The target was a cupin type-2 domain-containing protein from Verrucomicrobiota, or possibly one domain of it. Its site centered on a loop rich in glycine and proline, beside a short stretch of β-strand.

Target sequence: MSFLNLEQLPFVGMSYEFAGEKQGAPFSAYIVTAKPGQGPPLHTHPYVEVAFTLEGCATITVGEETHEVNDGGIVVIPANTPHRFVNTGDATLRQIGIHASPRFIQTNLA

Starting nanobody (VHH): QLQLQESGPGLVKPSETLSLTCTVSGGSVSSSLVEWGWIRQPPGKGLEWIGHILGGKYPTYNPSLENRVTISVDTSKNQFSLKLSSVTAADTAVYYCARSDLTKKLTYHRGQGTLVTVSS

Co-folded model of the target and the binder:
Amino acid sequence: MSFLNLEQLPFVGMSYEFAGEKQGAPFSAYIVTAKPGQGPPLHTHPYVEVAFTLEGCATITVGEETHEVNDGGIVVIPANTPHRFVNTGDATLRQIGIHASPRFIQTNLA
Amino acid sequence: QLQLQESGPGLVKPSETLSLTCTVSGGSVSSSLVEWGWIRQPPGKGLEWIGHILGGKYPTYNPSLENRVTISVDTSKNQFSLKLSSVTAADTAVYYCARSDLTKKLTYHRGQGTLVTVSS
């Protein structure tokens, strides 16, 4: 059993990175702390991702659908499905993206 | 109607700053739900996203490049630009400017691309 603090994880771009392979877990997670206007490019993963919006407002695209998601929103992103989010609110977006893989694998679509 | 045209020097010396401009027609660089970005393709490699700017105000950069890259907007000329500092031969690539609209599915428009070679 291991005890970690968020600040011990690498912070890259707009997220703390929990890499499951380094922690003995079968999944990985991005713990998103995005400023207004921040977001990744459109991308895919070869595994499912589930995004939990805990604070703030995001515009989230999954496949051909785009929706505004607020705190409490849950988005399931199937494998190989183009997706992205952007903090379109005025405050910090806090979100947890759980990746069903011990390694992060990402293909940016441009 | 939408056109994106890259411009800038095709040759840059090592340690200098690579600077490119994208001129936009058929759209506004300050449209609030549109991202304007830069992508590159090094010889024999896949596409690498450099960064983008949302609504002319909010940049997001590829973490591997963020300490060397700046994307900015000139609304009076309807242009956006890329500056990549401290270049090396690894930065030789075809550079593309690009547009993405957050309200539309997978509509990613790219310019024609411009080769930038980093050489002594």

Residues are numbered sequentially along each chain, not by an antibody scheme. All structures and effects described here came from a model's prediction and assessment of the interface, not from experiment.

At the start, the binder's CDR2 lay along the target loop: His52 and Thr60 hydrogen-bonded to the backbone of target Gly39, Leu54 rested on target Gly37, and Tyr58 covered target Pro36 and Gly37. Binder Glu35 and Lys105 formed salt bridges with target Arg84 and Glu64, respectively. Each mutant was made from, and compared with, the best design so far, called the incumbent.

The first mutant, combining H52E in CDR2 with Y108V in CDR3, was strongly disfavored by the calculation. Binder His52 had bonded to the backbone of target Gly39, and Tyr108 had leaned on target Ala110. The mutant could not be placed reliably. A carboxylate may be a poor substitute for histidine beside backbone carbonyls, but the mutations were not tested separately.

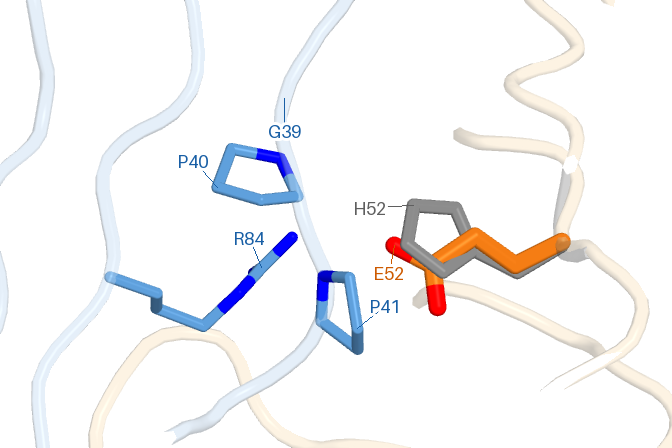
H52E, laid onto the earlier pose near target Gly39, Pro40, Pro41 and Arg84, with the old side chain gray, the new one orange and target residues blue. The close-ups each come from a single predicted structure, whose polar contacts are dashed; the text counts only contacts that most of the models share.

Y58N, in CDR2, was strongly favored by the calculation and became the incumbent. Where the tyrosine had lain against target Pro36 and Gly37, the asparagine fitted against Lys35 and Gln38 and hydrogen-bonded to the Pro36 backbone through both its main chain and its side chain. Binder Lys57 settled onto target Pro36 and Gly37, and the backbone of binder Pro59 bonded to target Gln38, although some packing on target Ala110 and Glu64 was lost. The smaller, polar residue probably let the two loops fit more closely.

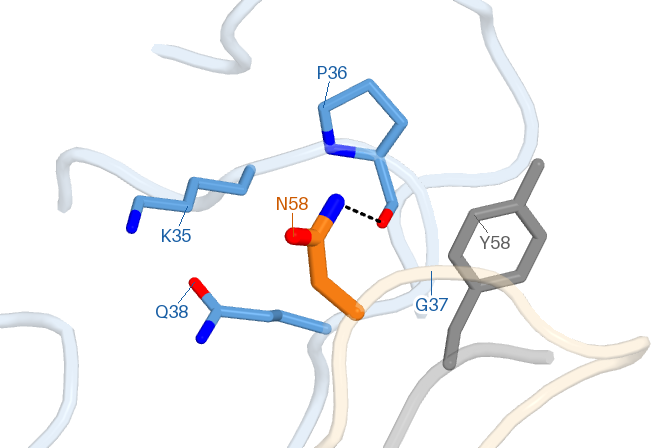
Y58N beside target Lys35, Pro36, Gly37 and Gln38.

The CDR2 mutation T60S was predicted to destabilize the complex greatly. Threonine had both touched target Gly39 and bonded to its backbone, whereas serine only rested against target Gln38. Binder His52 also lost its bond to Gly39, and binder Lys57 its packing on the loop. Since serine retains a hydroxyl, the missing methyl group may have been what held that hydroxyl in position.

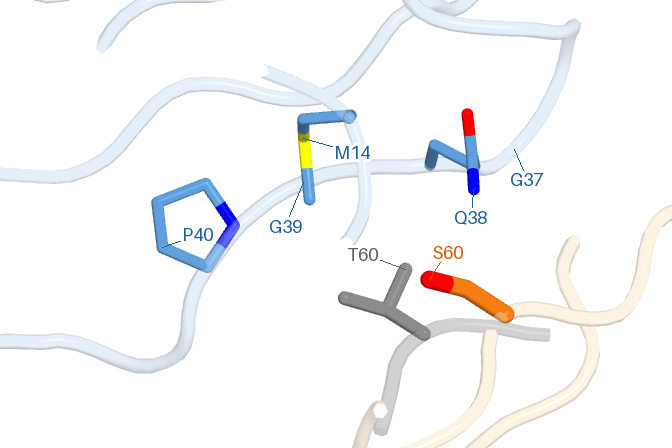
T60S with target Met14 and the loop from Gly37 to Pro40.

A mutant carrying L54S and N58F, both in CDR2, was less likely to bind, by the model. Ser54 gave up the leucine's contact with target Gly37. Phe58 lay against target Lys35, Pro36 and Gln38 and kept the main-chain bond to Pro36, but its ring could not supply the asparagine's side-chain bond. Either loss could have been responsible.

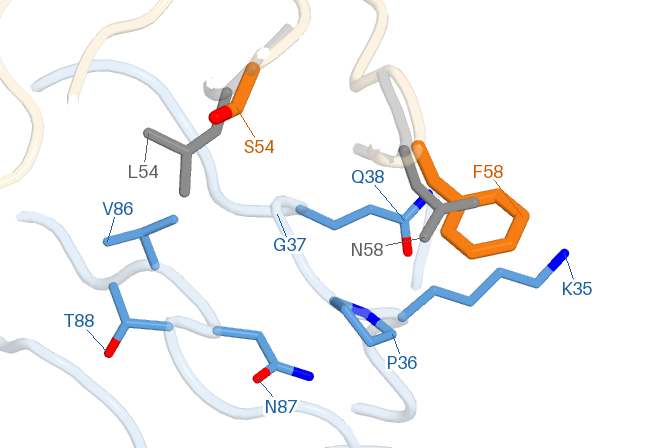
N58F and L54S with target Lys35 to Gln38 and Val86 to Thr88.

S31G in CDR1 and G55S in CDR2 were together predicted to be beneficial, and both passed into the incumbent. Neither position held a steady contact with the target before or after, and the only gain was between binder framework Leu47 and target Ala110. Adding or removing glycine can alter a loop's preferred shape, but the contacts did not clearly explain the result.

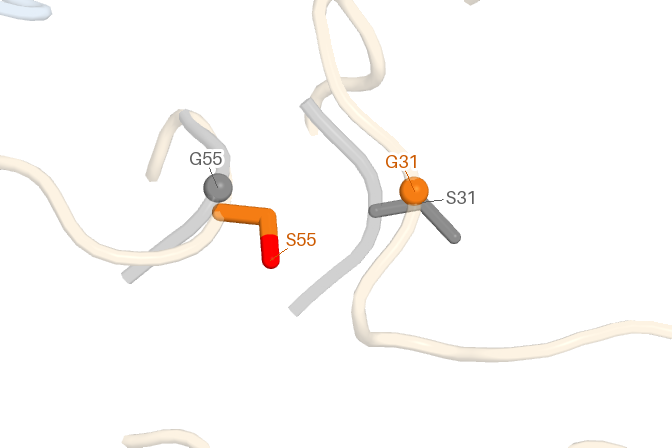
S31G and G55S, with no target residue close enough to be drawn.

The calculation disfavored the pairing of E35T in CDR1 with P59G in CDR2. The glutamate's salt bridge with target Arg84 gave way to glancing contact with Arg84 and Val86, and Gly59 only grazed target Gln38, to which the proline's backbone had bonded. A new hydrogen bond from binder Ser100 to Arg84 evidently did not compensate. The cost may have come from the shorter side chain at 35, the looser backbone at 59, or both.

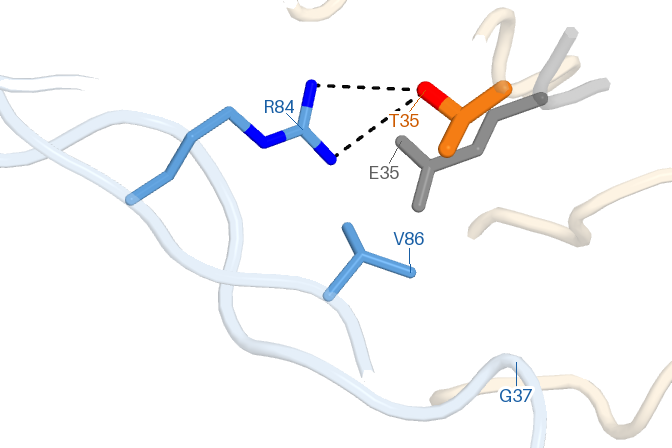
E35T with target Gly37, Arg84 and Val86.

S30G, in CDR1, was predicted to be neutral, and the incumbent stood. Neither serine nor glycine engaged the target steadily, so removing the side chain cost no contact.

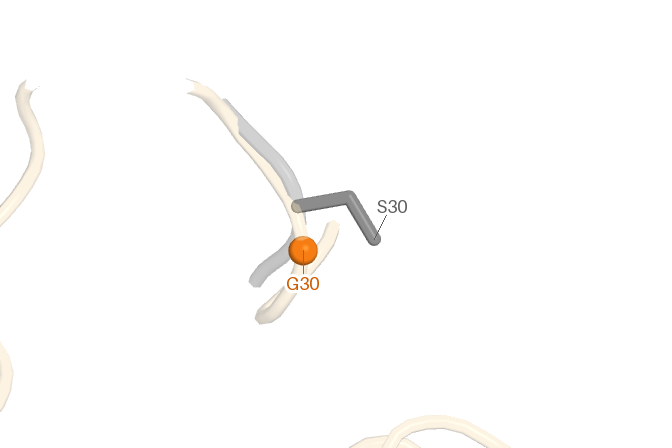
S30G, with no target residue near enough to appear.

N58D, in CDR2, was predicted to be deleterious. Aspartate, almost identical in shape to asparagine, preserved the packing on target Lys35 and Gln38 and the main-chain bond to Pro36. Only the side-chain bond to the Pro36 backbone disappeared. An amide can donate a hydrogen bond to a carbonyl oxygen and a carboxylate cannot, so the comparison pointed to the value of a donor here, although the added charge may also have mattered.

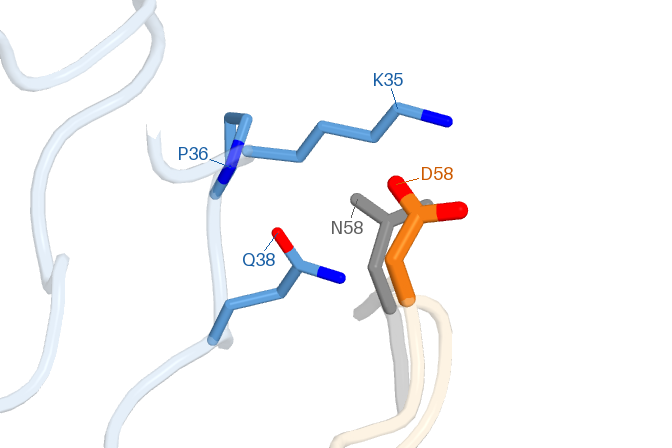
N58D beside target Lys35, Pro36 and Gln38.

With K57N and P59K in CDR2, the nanobody was far less likely to bind, by the model. In the incumbent, Lys57 lay across target Pro36 and Gly37 and formed a salt bridge with target Asp90, while the Pro59 backbone bonded to target Gln38. No dependable pose emerged for the mutant. Losing the lysine's reach and charge, or the proline's rigidity, could plausibly have unsettled the loop.

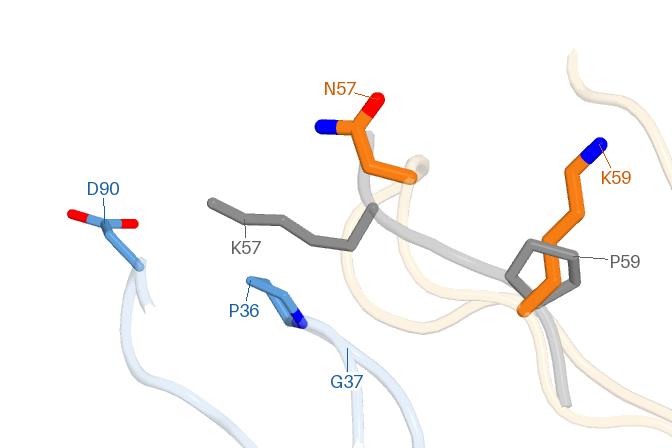
K57N and P59K, laid onto the earlier pose near target Pro36, Gly37 and Asp90.

The CDR3 mutation S100D was neither favored nor disfavored by the calculation and was not kept. Serine had no steady partner, and aspartate only brushed target Arg84. Placing an opposite charge nearby was not enough to create a salt bridge.

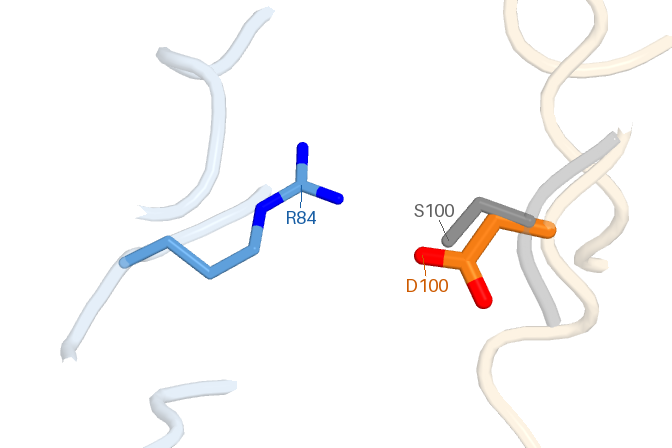
S100D and target Arg84.

L106F, also in CDR3, left the predicted stability of the complex about the same. Binder Leu106 had touched target Leu42 and Pro82 in the starting design but had no lasting contact in the incumbent, and the larger ring found none either.

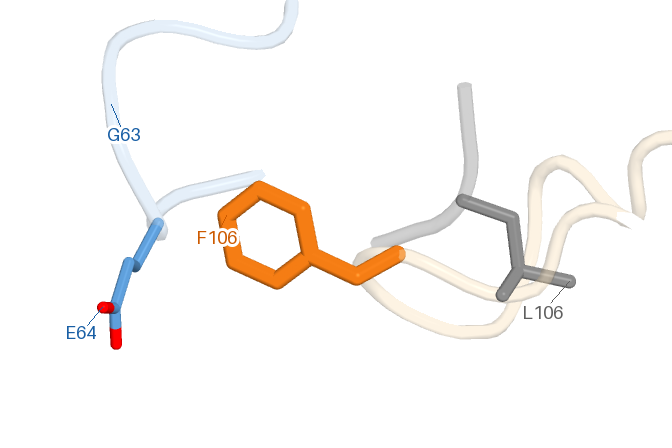
L106F near target Gly63 and Glu64.

Introducing G56I in CDR2 with T103G in CDR3 was predicted to destabilize the complex. Neither original residue had a steady target contact; Ile56 made none, and Gly103 merely skimmed target Thr61 and Thr66. Binder Leu33 left target Thr88, while binder Leu106 and Tyr108 reached target Leu42 and Ala110. These exchanges offered no clear explanation, though altered backbone flexibility was a possibility.

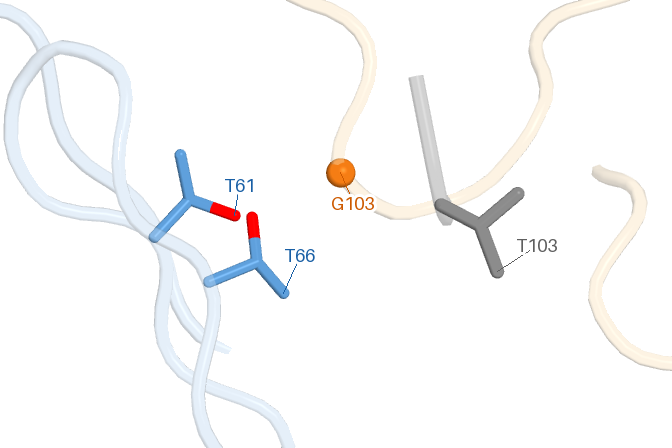
T103G with target Thr61 and Thr66.

The mutant bearing K57R in CDR2 and T107E in CDR3 was about as likely to bind as the incumbent, by the model, and did not replace it. Arginine reproduced the lysine's packing on target Pro36 and Gly37 and its salt bridge with Asp90, adding a bond to the backbone of target Gly89. Glu107, like the threonine, had no steady partner, and binder Leu47 lost touch with target Ala110. Either long, positive side chain appeared to serve at 57.

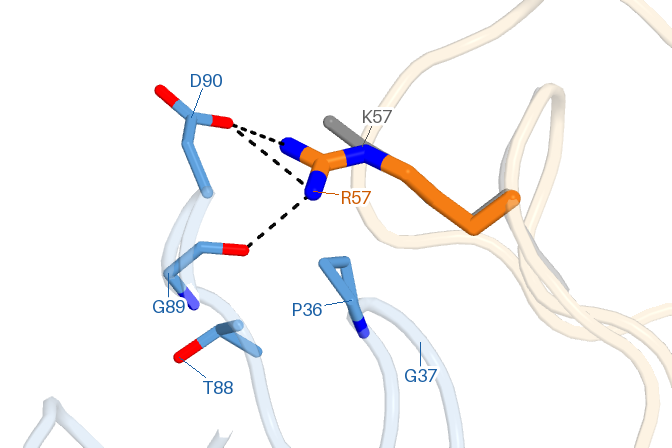
K57R with target Pro36, Gly37, Thr88, Gly89 and Asp90.

N58E in CDR2, combined with K105N in CDR3, was disfavored by the calculation. Like aspartate, Glu58 kept the packing and the main-chain bond but lacked the side-chain bond to target Pro36. Asn105 lost the lysine's packing and salt bridge with target Glu64, and binder Leu33 parted from target Thr88. Because an acid at 58 had been disfavored on its own, the result did not establish what the salt bridge was worth.

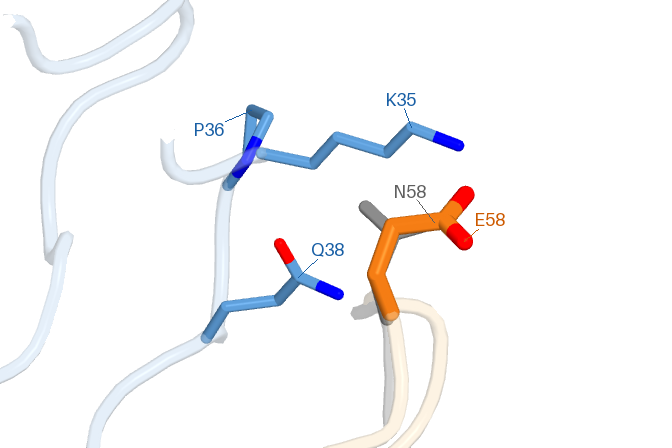
N58E beside target Lys35, Pro36 and Gln38.

For T107V in CDR3, the predicted effect was neutral. Neither side chain made steady contact with the target, and a new contact between binder Lys105 and target Thr61 brought no evident advantage.

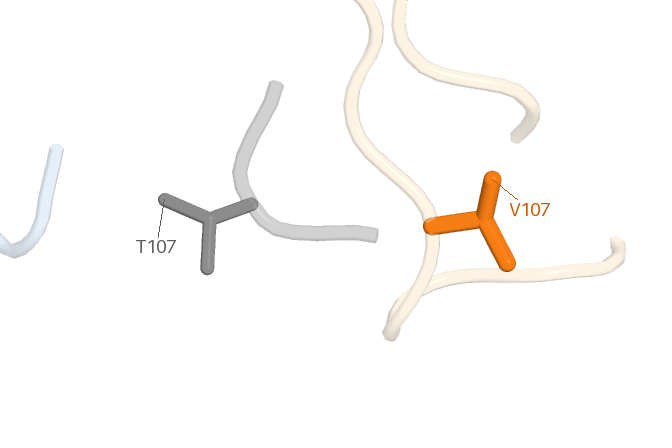
T107V, with the old binder laid onto the new pose and no target residue within drawing range.

K57T in CDR2 and L102D in CDR3 were jointly predicted to be highly deleterious. Binder Lys57 had spanned the target loop to Asp90, and binder Leu102 had rested on target Val86. The mutant's pose was too uncertain to yield contacts. Threonine lacks the lysine's length and charge, and aspartate is a poor partner for valine, so both were plausible causes. The parallel with the K57N mutant cast suspicion on position 57 without isolating it.

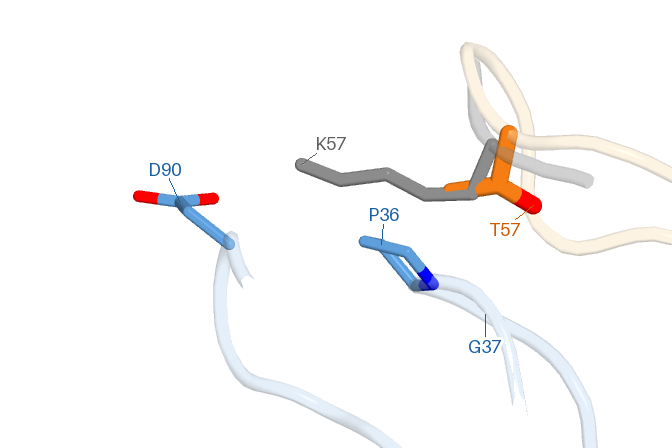
K57T, laid onto the earlier pose near target Pro36, Gly37 and Asp90.

The calculation was indifferent to L54F in CDR2, and leucine was retained. Phenylalanine kept the contact with target Gly37 and extended to Val86 and Thr88, while binder Leu33 lost its own contact with Thr88. The ring may have largely traded one patch of packing for another.

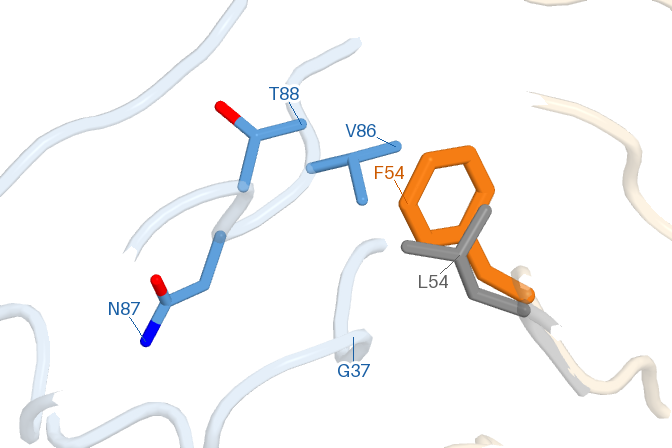
L54F with target Gly37, Val86, Asn87 and Thr88.

T60V, in CDR2, was strongly disfavored by the calculation. Valine has threonine's shape without its hydroxyl, and it lay against target Gly37 and Gln38 instead of bonding to Gly39. The pose shifted: binder His52 moved its bond from target Gly39 to Gly37, and binder Asn58 lost its main-chain bond to target Pro36 and its contact with Lys35. Taken with T60S, this suggested that the position needed the hydroxyl and the methyl group together.

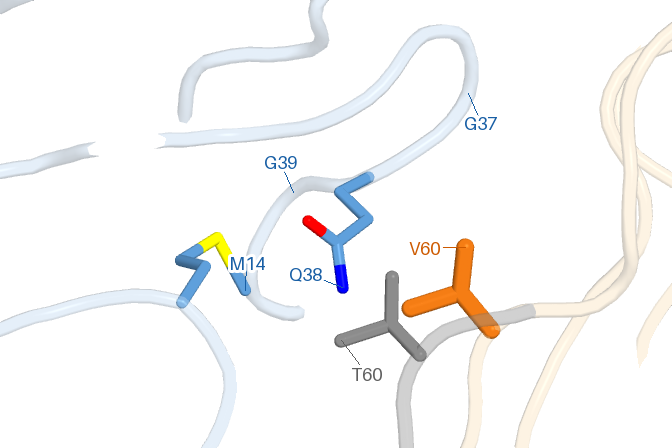
T60V with target Met14, Gly37, Gln38 and Gly39.

E35Y, in CDR1, was predicted to be neutral and was not carried forward. The salt bridge with target Arg84 was lost, but tyrosine bonded to the backbone of target Gly37 and Gly39 and leaned on Val86. Binder Ser100, Asp101 and Leu102 engaged Arg84 instead, while binder Leu33 left target Thr88. The salt bridge thus seemed replaceable when other contacts made up for it.

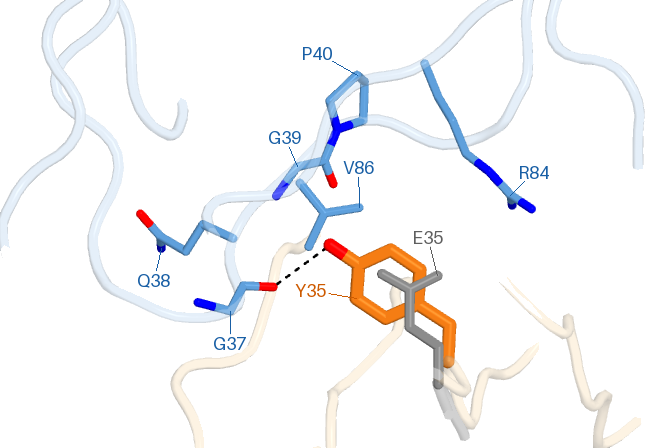
E35Y with target Gly37 to Pro40, Arg84 and Val86.

The best design overall carried S31G, G55S and Y58N. Its interface was predicted with confidence, and the calculation favored it strongly over the starting nanobody.

Final sequence: QLQLQESGPGLVKPSETLSLTCTVSGGSVSGSLVEWGWIRQPPGKGLEWIGHILSGKNPTYNPSLENRVTISVDTSKNQFSLKLSSVTAADTAVYYCARSDLTKKLTYHRGQGTLVTVSS

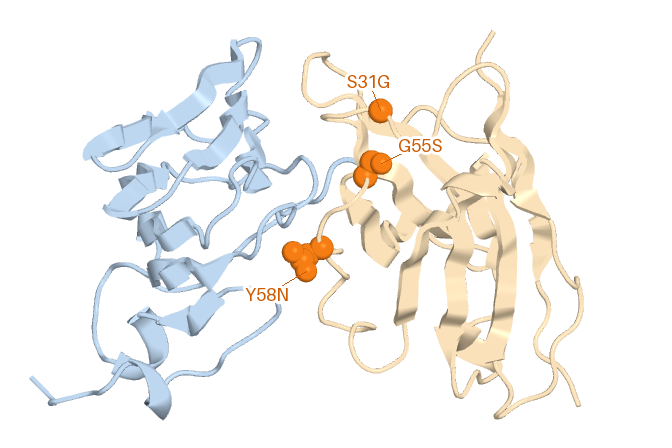
The whole final complex, with the target pale blue, the binder pale orange and the side chains that differ from the start as orange spheres.

The predictions favored a binder whose CDR2 matched the exposed backbone of the target loop from Pro36 to Gly39. The clearest preferences were for asparagine at binder position 58, donating a hydrogen bond to target Pro36, and threonine at 60, both bonding to and fitting against target Gly39. Paired mutations gave less certain support to histidine at 52, lysine or arginine at 57 facing target Asp90, proline at 59, and leucine at 102 over target Val86. Binder position 54 accepted leucine or phenylalanine, and 35 accepted glutamate or tyrosine, while the mutations tried at 30, 100, 106 and 107 made little difference.

The predictions argued against an acid or an aromatic ring at 58, and against even close relatives of threonine at 60. More tentatively, they disfavored a short, uncharged residue at 57 and a carboxylate at 52 or 102. On this target, they rewarded well-placed hydrogen bonds to the loop backbone more than added bulk or charge.